The target is the copper chaperone PCu(A)C from Acidisoma, possibly a single domain of it.

Target sequence: MRLGLGVSMAAGFLSLAMTIPALAADPPGIAVTGAWSRVTSIATIPAVVYLTVTDSGAADSLISAETPIAQSASLHLSHSVNGLMVMDPVATLPVRAAQPLALSPDGYHIMLDGLTHPLAVGETFPLTLTFAHAGKITVTVTVQPMTYVPPAGAMPGMKMAAP

Starting binder sequence: DKELEKRLEIAKSIVDEFKKELKIEDASVSMKRKGNKLTFKLTSKKPIEVVEVSRPFPFDPKGSYLLLKAKAKGKTLTINFEFYDPKNQ

Backbone model:
């Protein structure tokens, strides 16, 4: 009985060792939500933008931001040194898969310098974020009052005061 | 004193925004300064909505900021500003 053909079919199973994962190189799943800035009564004060980045895909980096209402945008990290807040410019903001990046006054934030006008409550403006892999994403920033507290869902990794 | 004048301009603009948001029309205003701190106290004739705000304000890309604490209770709004310059810590 020369029916070793079943062995040949088992040998074809070596193609399973071709482990090019379908997981690799899917398009980045970057979503940007909850973009807001605080009212500024004086145009000489930079605006600060807060938002949340979620990533359902591969890790990425936020590398730049731009808007028509400011001369420049820069990325910053605030941290404590001997009980004092220190704000340092950073080149990029890291975006990790399945870990929301929530901008905050005591963490990462975006500063807009050289505003074309003072920002009024209820005003909106576009902000274009450039990610290393996802490319450009444009969001609408809403200007909020001095007493504004963002909803807890706008910063999923942050526990705000109970609603 | 140019430094103080700038800080007062920033502080007064923020105080005016709180007055708008809390609908404070007729209030006595006092201000005290101690070092890098400014304290504004507004006393209204009518009760003010209860508010408590505590947050930093970055105000230049070189790292200058202020710490803002605002509390409204009863007829009184108190706003504290602490100014920090990265050259001086």

All structures and binding effects described here are computed, and none has been measured.

## Trial 1: E21N

With E21N, in the binder's first helix, the design is predicted to bind worse than the starting sequence. Glu21 rests against target Pro145 and Met146 and hydrogen-bonds to Thr147 and to the backbone of Met146 and Thr147. The shorter Asn21 still reaches Pro145 and bonds to Thr147, but loses Met146 and the backbone bonds. Asparagine also suits helices poorly, which may contribute. Glu21 stays.

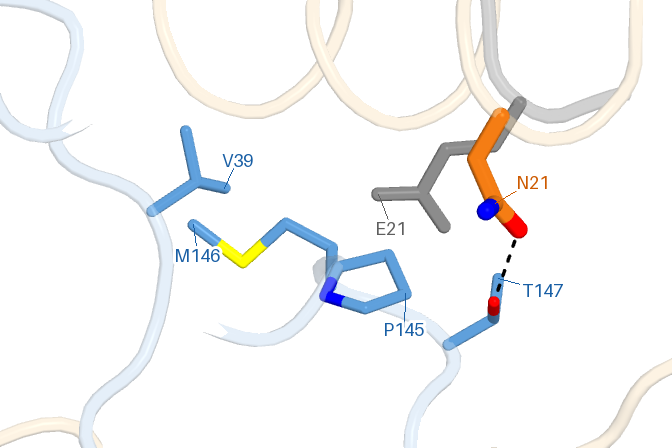
E21N beside target Val39, Pro145, Met146 and Thr147, with the old side chain gray, the new one orange and target residues blue. These views use one predicted model apiece and draw its polar contacts as dashes; the description keeps to bonds found in a majority of the models.

## Trial 2: F59M

Computed binding goes up with F59M, in a binder loop. Phe59 only grazes target Ile45 and Pro46, whereas Met59 settles against Ile45. A flexible nonpolar chain may fit this surface more easily than a rigid ring. Other gains could share the credit: binder Ile10 meets target Ile42, binder Ser13 hydrogen-bonds to target Ser41, and binder Gln89 reaches target Leu84. This becomes the best design so far.

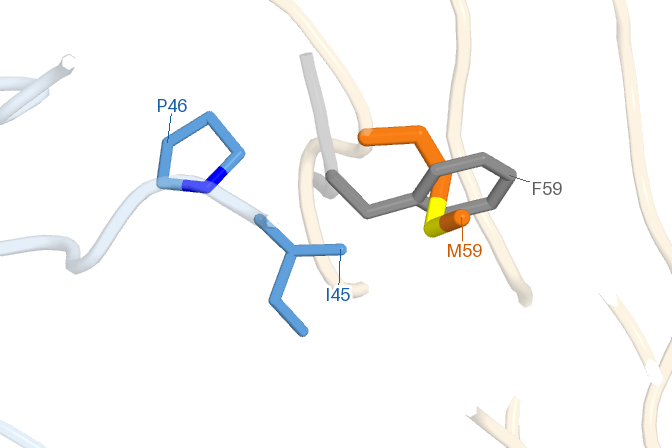
F59M with target Ile45 and Pro46.

## Trial 3: S54E

S54E, in the binder's third strand, leaves computed binding about the same. Neither serine nor glutamate holds a lasting contact with the target, so the added charge apparently has nothing to act on. The swap is not kept.

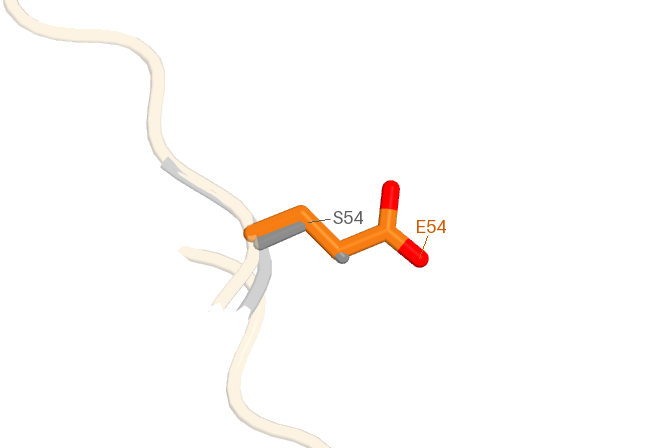
S54E, with no target residue near enough to be drawn.

## Trial 4: E17L

The calculation neither favors nor disfavors E17L, in the first helix. Like Glu17, Leu17 lies against target Val39 and Met146, and it also touches Ser41. Meanwhile, binder Ile10 loses target Ile42 and binder Ile14 loses target Met146, so gain and loss may cancel. Glu17 is retained.

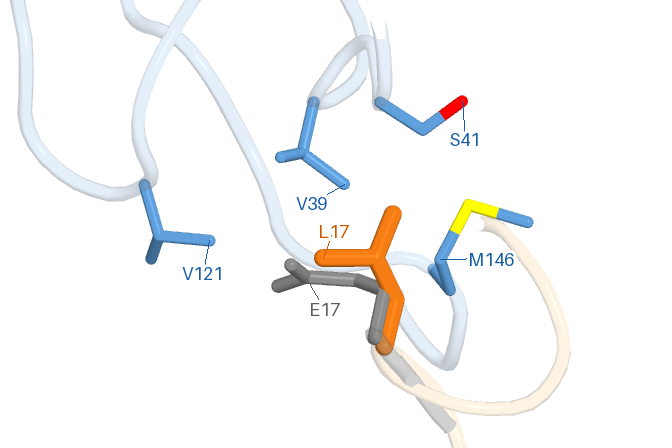
E17L with target Val39, Ser41, Val121 and Met146.

## Trial 5: E21Y

The E21Y variant is predicted to bind far worse than the best design so far. Tyr21 touches target Pro145 and hydrogen-bonds to Thr147, but gives up glutamate's contact with Met146 and its bonds to the target backbone. The hydrogen bond to target Ser41 also passes from binder Ser13 to Glu17. The ring may be too bulky to sit well beside this target loop, and the swap is dropped.

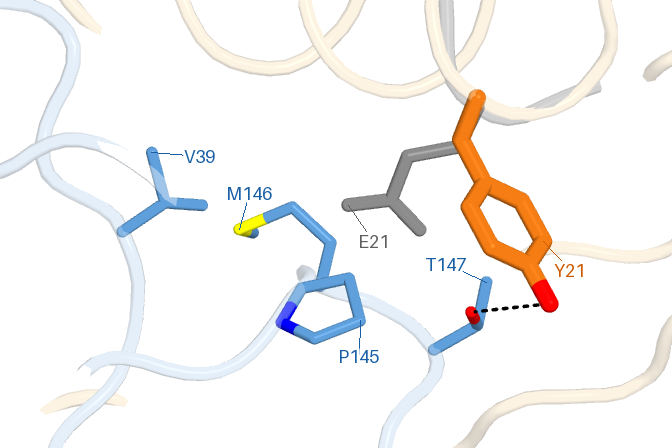
E21Y with target Val39, Pro145, Met146 and Thr147.

## Trial 6: E9Y

Computed binding holds level with E9Y, in the first helix. Glu9 has no persistent target contact in the best design so far, while Tyr9 reaches target Ile42. Binder Arg55 also picks up target Met158, but binder Ser13 loses its bond to target Ser41. These changes bring no net benefit, and Glu9 stays.

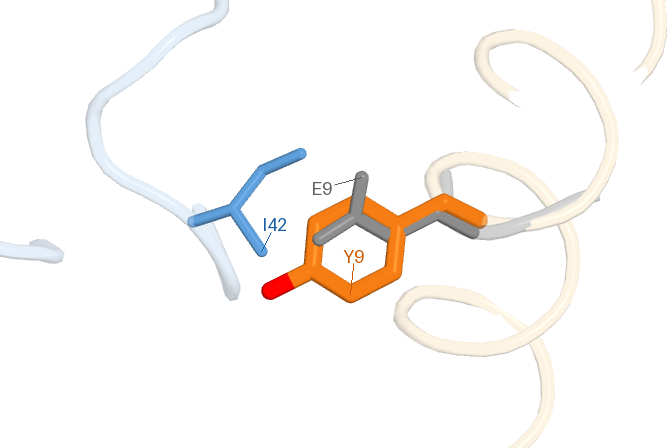
E9Y with target Ile42.

## Trial 7: E49D

E49D, in a binder loop, makes no appreciable difference to computed binding. The swap shortens the side chain while preserving its charge, and neither version engages the target consistently. It is not carried forward.

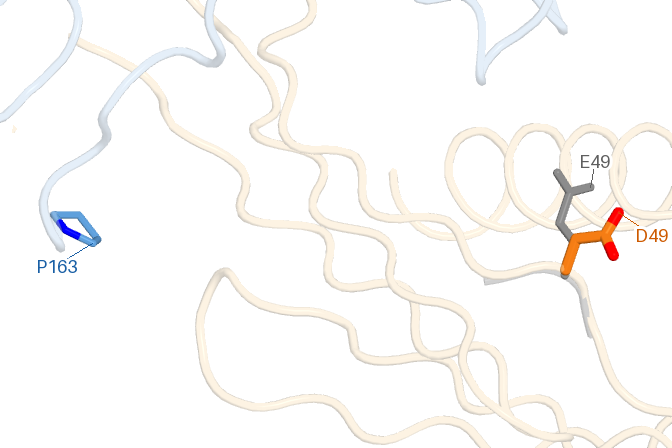
E49D with target Pro163.

## Trial 8: E9L

With E9L, the design is predicted to bind about as well as before. Leucine, like the glutamate it replaces, forms no stable contact with the target. A nonpolar side chain presumably offers little unless it is buried against something, and the swap is set aside.

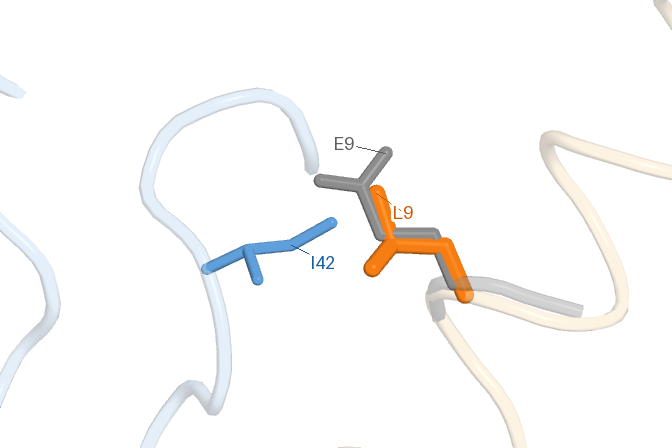
E9L with target Ile42.

## Trial 9: E9K

The calculation is indifferent to E9K, which reverses the charge at this position. Lys9 merely brushes target Ile42, while binder Ser13 gains contact with that residue and binder Gln89 loses target Leu84. Charge seems unimportant here, and the best design so far is unchanged.

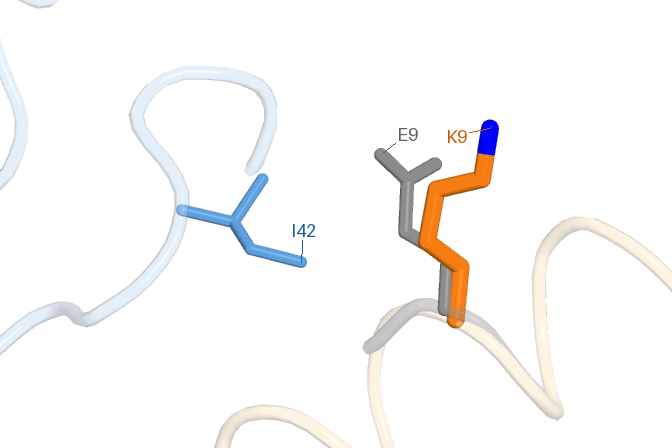
E9K with target Ile42.

## Trial 10: E21G

Computed binding goes down sharply with E21G. Gly21 retains only a faint touch on target Thr147, without glutamate's hydrogen bonds or its contacts with Pro145 and Met146. Binder Leu22 comes against target Thr147, among other adjustments, and binder Met59 leaves target Ile45. Glycine's flexibility probably also weakens the helix that faces the target loop. The swap is discarded.

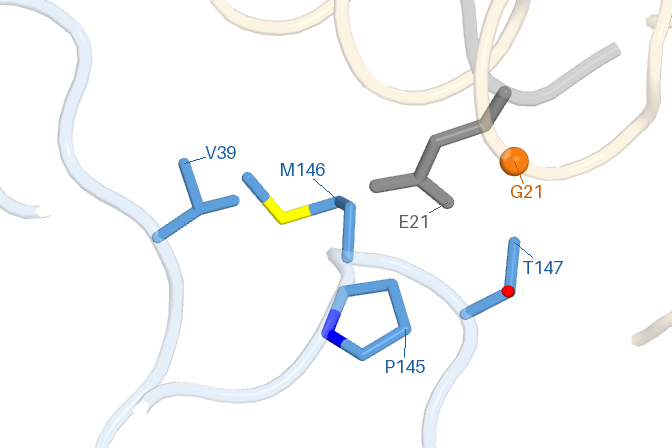
E21G with target Val39, Pro145, Met146 and Thr147.

## Trial 11: I10R

I10R, in the first helix, is disfavored by the calculation. Ile10 nestles against target Ile42 and Ile45. Arg10 keeps Ile45 and adds a hydrogen bond to the backbone of Thr44, but loses Ile42, and binder Met59 and Gln89 lose their contacts with target Ile45 and Leu84, respectively. The new bond probably cannot repay the cost of placing a charge in a nonpolar patch. Ile10 remains.

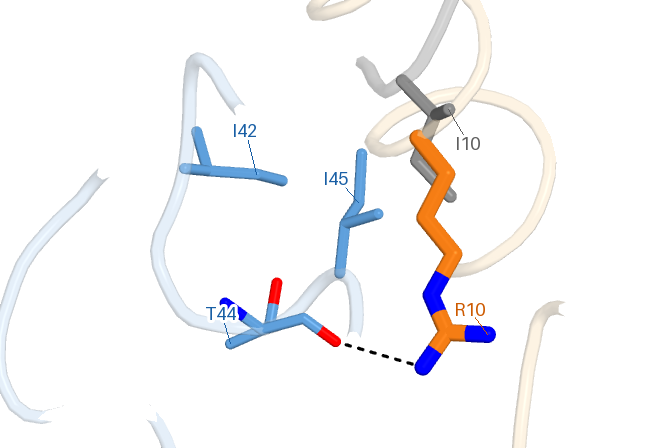
I10R with target Ile42, Thr44 and Ile45.

## Trial 12: G63A

The design carrying G63A, in a binder loop, is predicted to bind much worse. Glycine and alanine both just skim target Met87, yet the binder moves to a different position on the target. Binder Pro58 gains target His109, while binder Ile10, Met59 and Gln89 lose target Ile42, Ile45 and Leu84, respectively. The local contact does not explain this; the loop may need a backbone shape that only glycine readily adopts. Gly63 is kept.

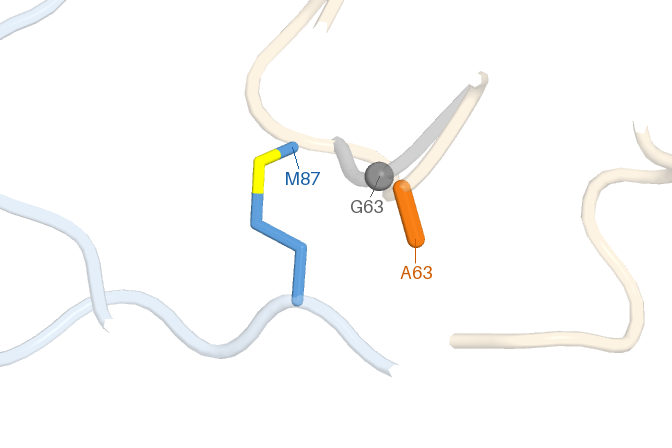
G63A with target Met87.

## Trial 13: E9M

E9M leaves computed binding essentially unchanged. Met9 makes only glancing contact with target Ile42, where Glu9 has no regular partner, and binder Gln89 slips off target Leu84. The position appears too peripheral to matter much, and the swap is not adopted.

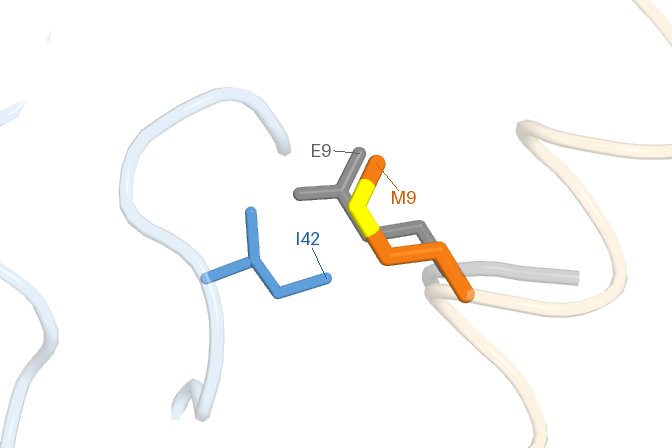
E9M with target Ile42.

## Trial 14: F18S

The calculation strongly disfavors F18S, in the first helix. Phe18 presses against target Met146 and Thr147, whereas the small, polar Ser18 holds on to neither. Binder Gln89 loses target Leu84 as well. Removing the ring likely leaves a gap in a central nonpolar contact, so Phe18 stays.

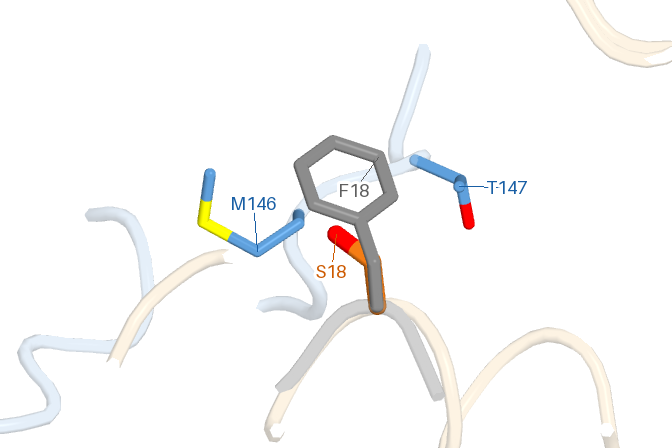
F18S with target Met146 and Thr147.

## Trial 15: R55F

With R55F, in the third strand, the design is predicted to bind better. Arg55 lies against target Arg38, bringing like charges together. Phe55 keeps that contact without the charge and adds target Met146. Relief of repulsion and extra nonpolar contact probably both help, and an aromatic ring can pair well with arginine. Elsewhere, target Met87 trades binder Pro58 for Pro56, binder Ser13 gains target Ile42, and binder Met59 loses target Ile45. This is now the best design so far.

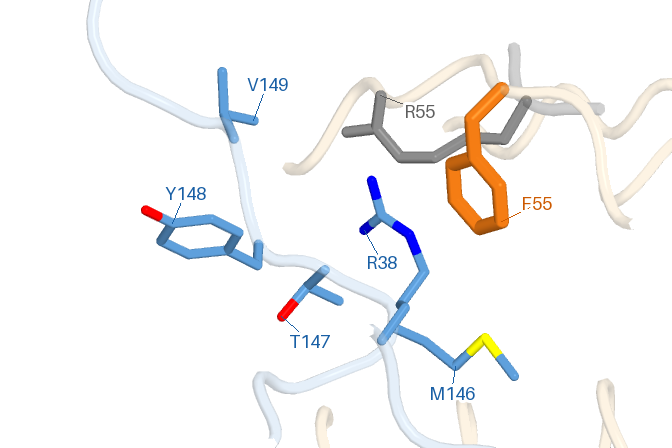
R55F with target Arg38, Met146, Thr147, Tyr148 and Val149.

## Trial 16: E9L

Tried on the design containing Phe55, E9L again leaves computed binding about level. Glu9 and Leu9 each make only light contact with target Ile42, consistent with a tolerant position at the rim of the interface. Glu9 is retained.

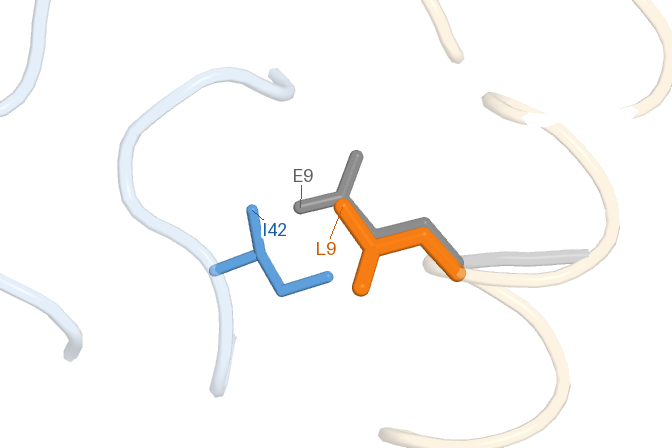
E9L with target Ile42.

## Trial 17: F18R

Computed binding goes down steeply with F18R. Arg18 still reaches target Met146 but loses Thr147. The disruption spreads: binder Glu17 leaves target Met146, and target Thr147 loses its contact with binder Val53 and a hydrogen bond with binder Glu21. Binder Phe55 gains target Pro105, evidently without compensating. Together with the serine result, this suggests that the site needs nonpolar bulk, which a long charged chain cannot supply. The swap is rejected.

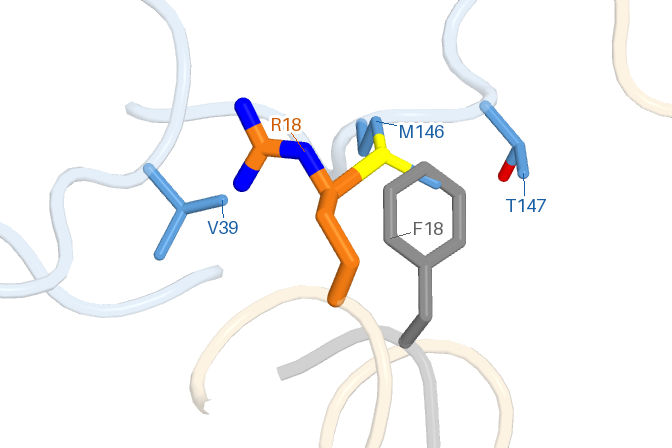
F18R with target Val39, Met146 and Thr147.

## Trial 18: E21A

The E21A variant is predicted to bind about as well as the best design so far. Ala21 touches target Thr147 but lacks all of glutamate's hydrogen bonds, and binder Val53 loses target Thr147. Binder Glu17 gains target Ser41, and binder Glu52 forms a backbone-to-backbone hydrogen bond with target Ala161, which may compensate.

Glutamate's bonds are therefore not indispensable, at least with Phe55 present. One reading of all the swaps at this position is that it suits helix-favoring residues of modest bulk: glutamate and alanine qualify, asparagine and glycine form helices poorly, and tyrosine is large. The swap is not kept.

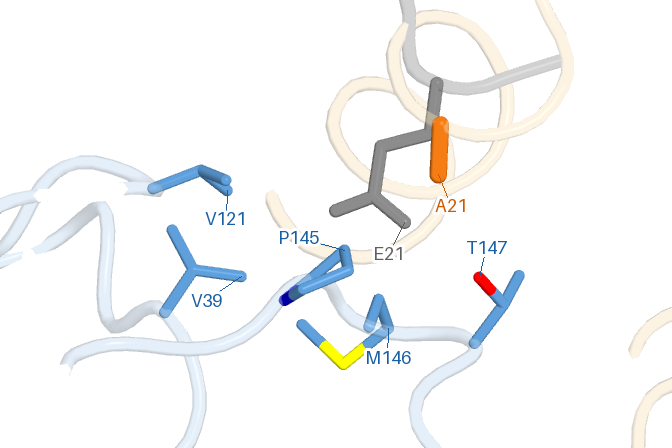
E21A with target Val39, Val121, Pro145, Met146 and Thr147.

## The final design

The best design overall carries F59M and R55F. It is predicted to bind far better than the starting design, and its interface is modelled with confidence.

Final binder sequence: DKELEKRLEIAKSIVDEFKKELKIEDASVSMKRKGNKLTFKLTSKKPIEVVEVSFPFPMDPKGSYLLLKAKAKGKTLTINFEFYDPKNQ

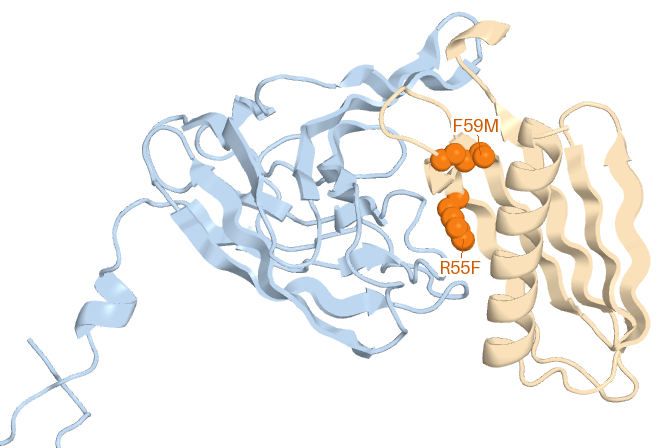
The final complex, with the target pale blue, the binder pale orange and the side chains that differ from the start shown as orange spheres.

## What the predictions favor

The predictions favor nonpolar cover for the target loop containing Met146 and Thr147. Binder Phe18 is central, supported by Ile14, Glu17, Val51, Val53, Phe55 and Phe57. At binder position 21, glutamate hydrogen-bonds to this loop, although alanine does about as well.

Beside target Arg38, an uncharged aromatic residue is favored over arginine at binder position 55. Near target Ile45, the calculation prefers nonpolar isoleucine at binder position 10 and methionine over phenylalanine at 59, though Met59's own contact does not persist in the final model.

Other contacts are present but were not tested directly. Binder Ser13 hydrogen-bonds to target Ser41, binder Pro56 and Tyr65 cover target Met85 and Met87, binder Pro58 meets target Pro46, Val48 and Met111, and binder Tyr84 and Gln89 lie against target Leu84.

The predictions argue against serine or arginine at binder position 18, arginine at 10, asparagine, glycine or tyrosine at 21, and even the small step from glycine to alanine at 63. The swaps tried at binder positions 9, 17, 49 and 54 offer no computed gain.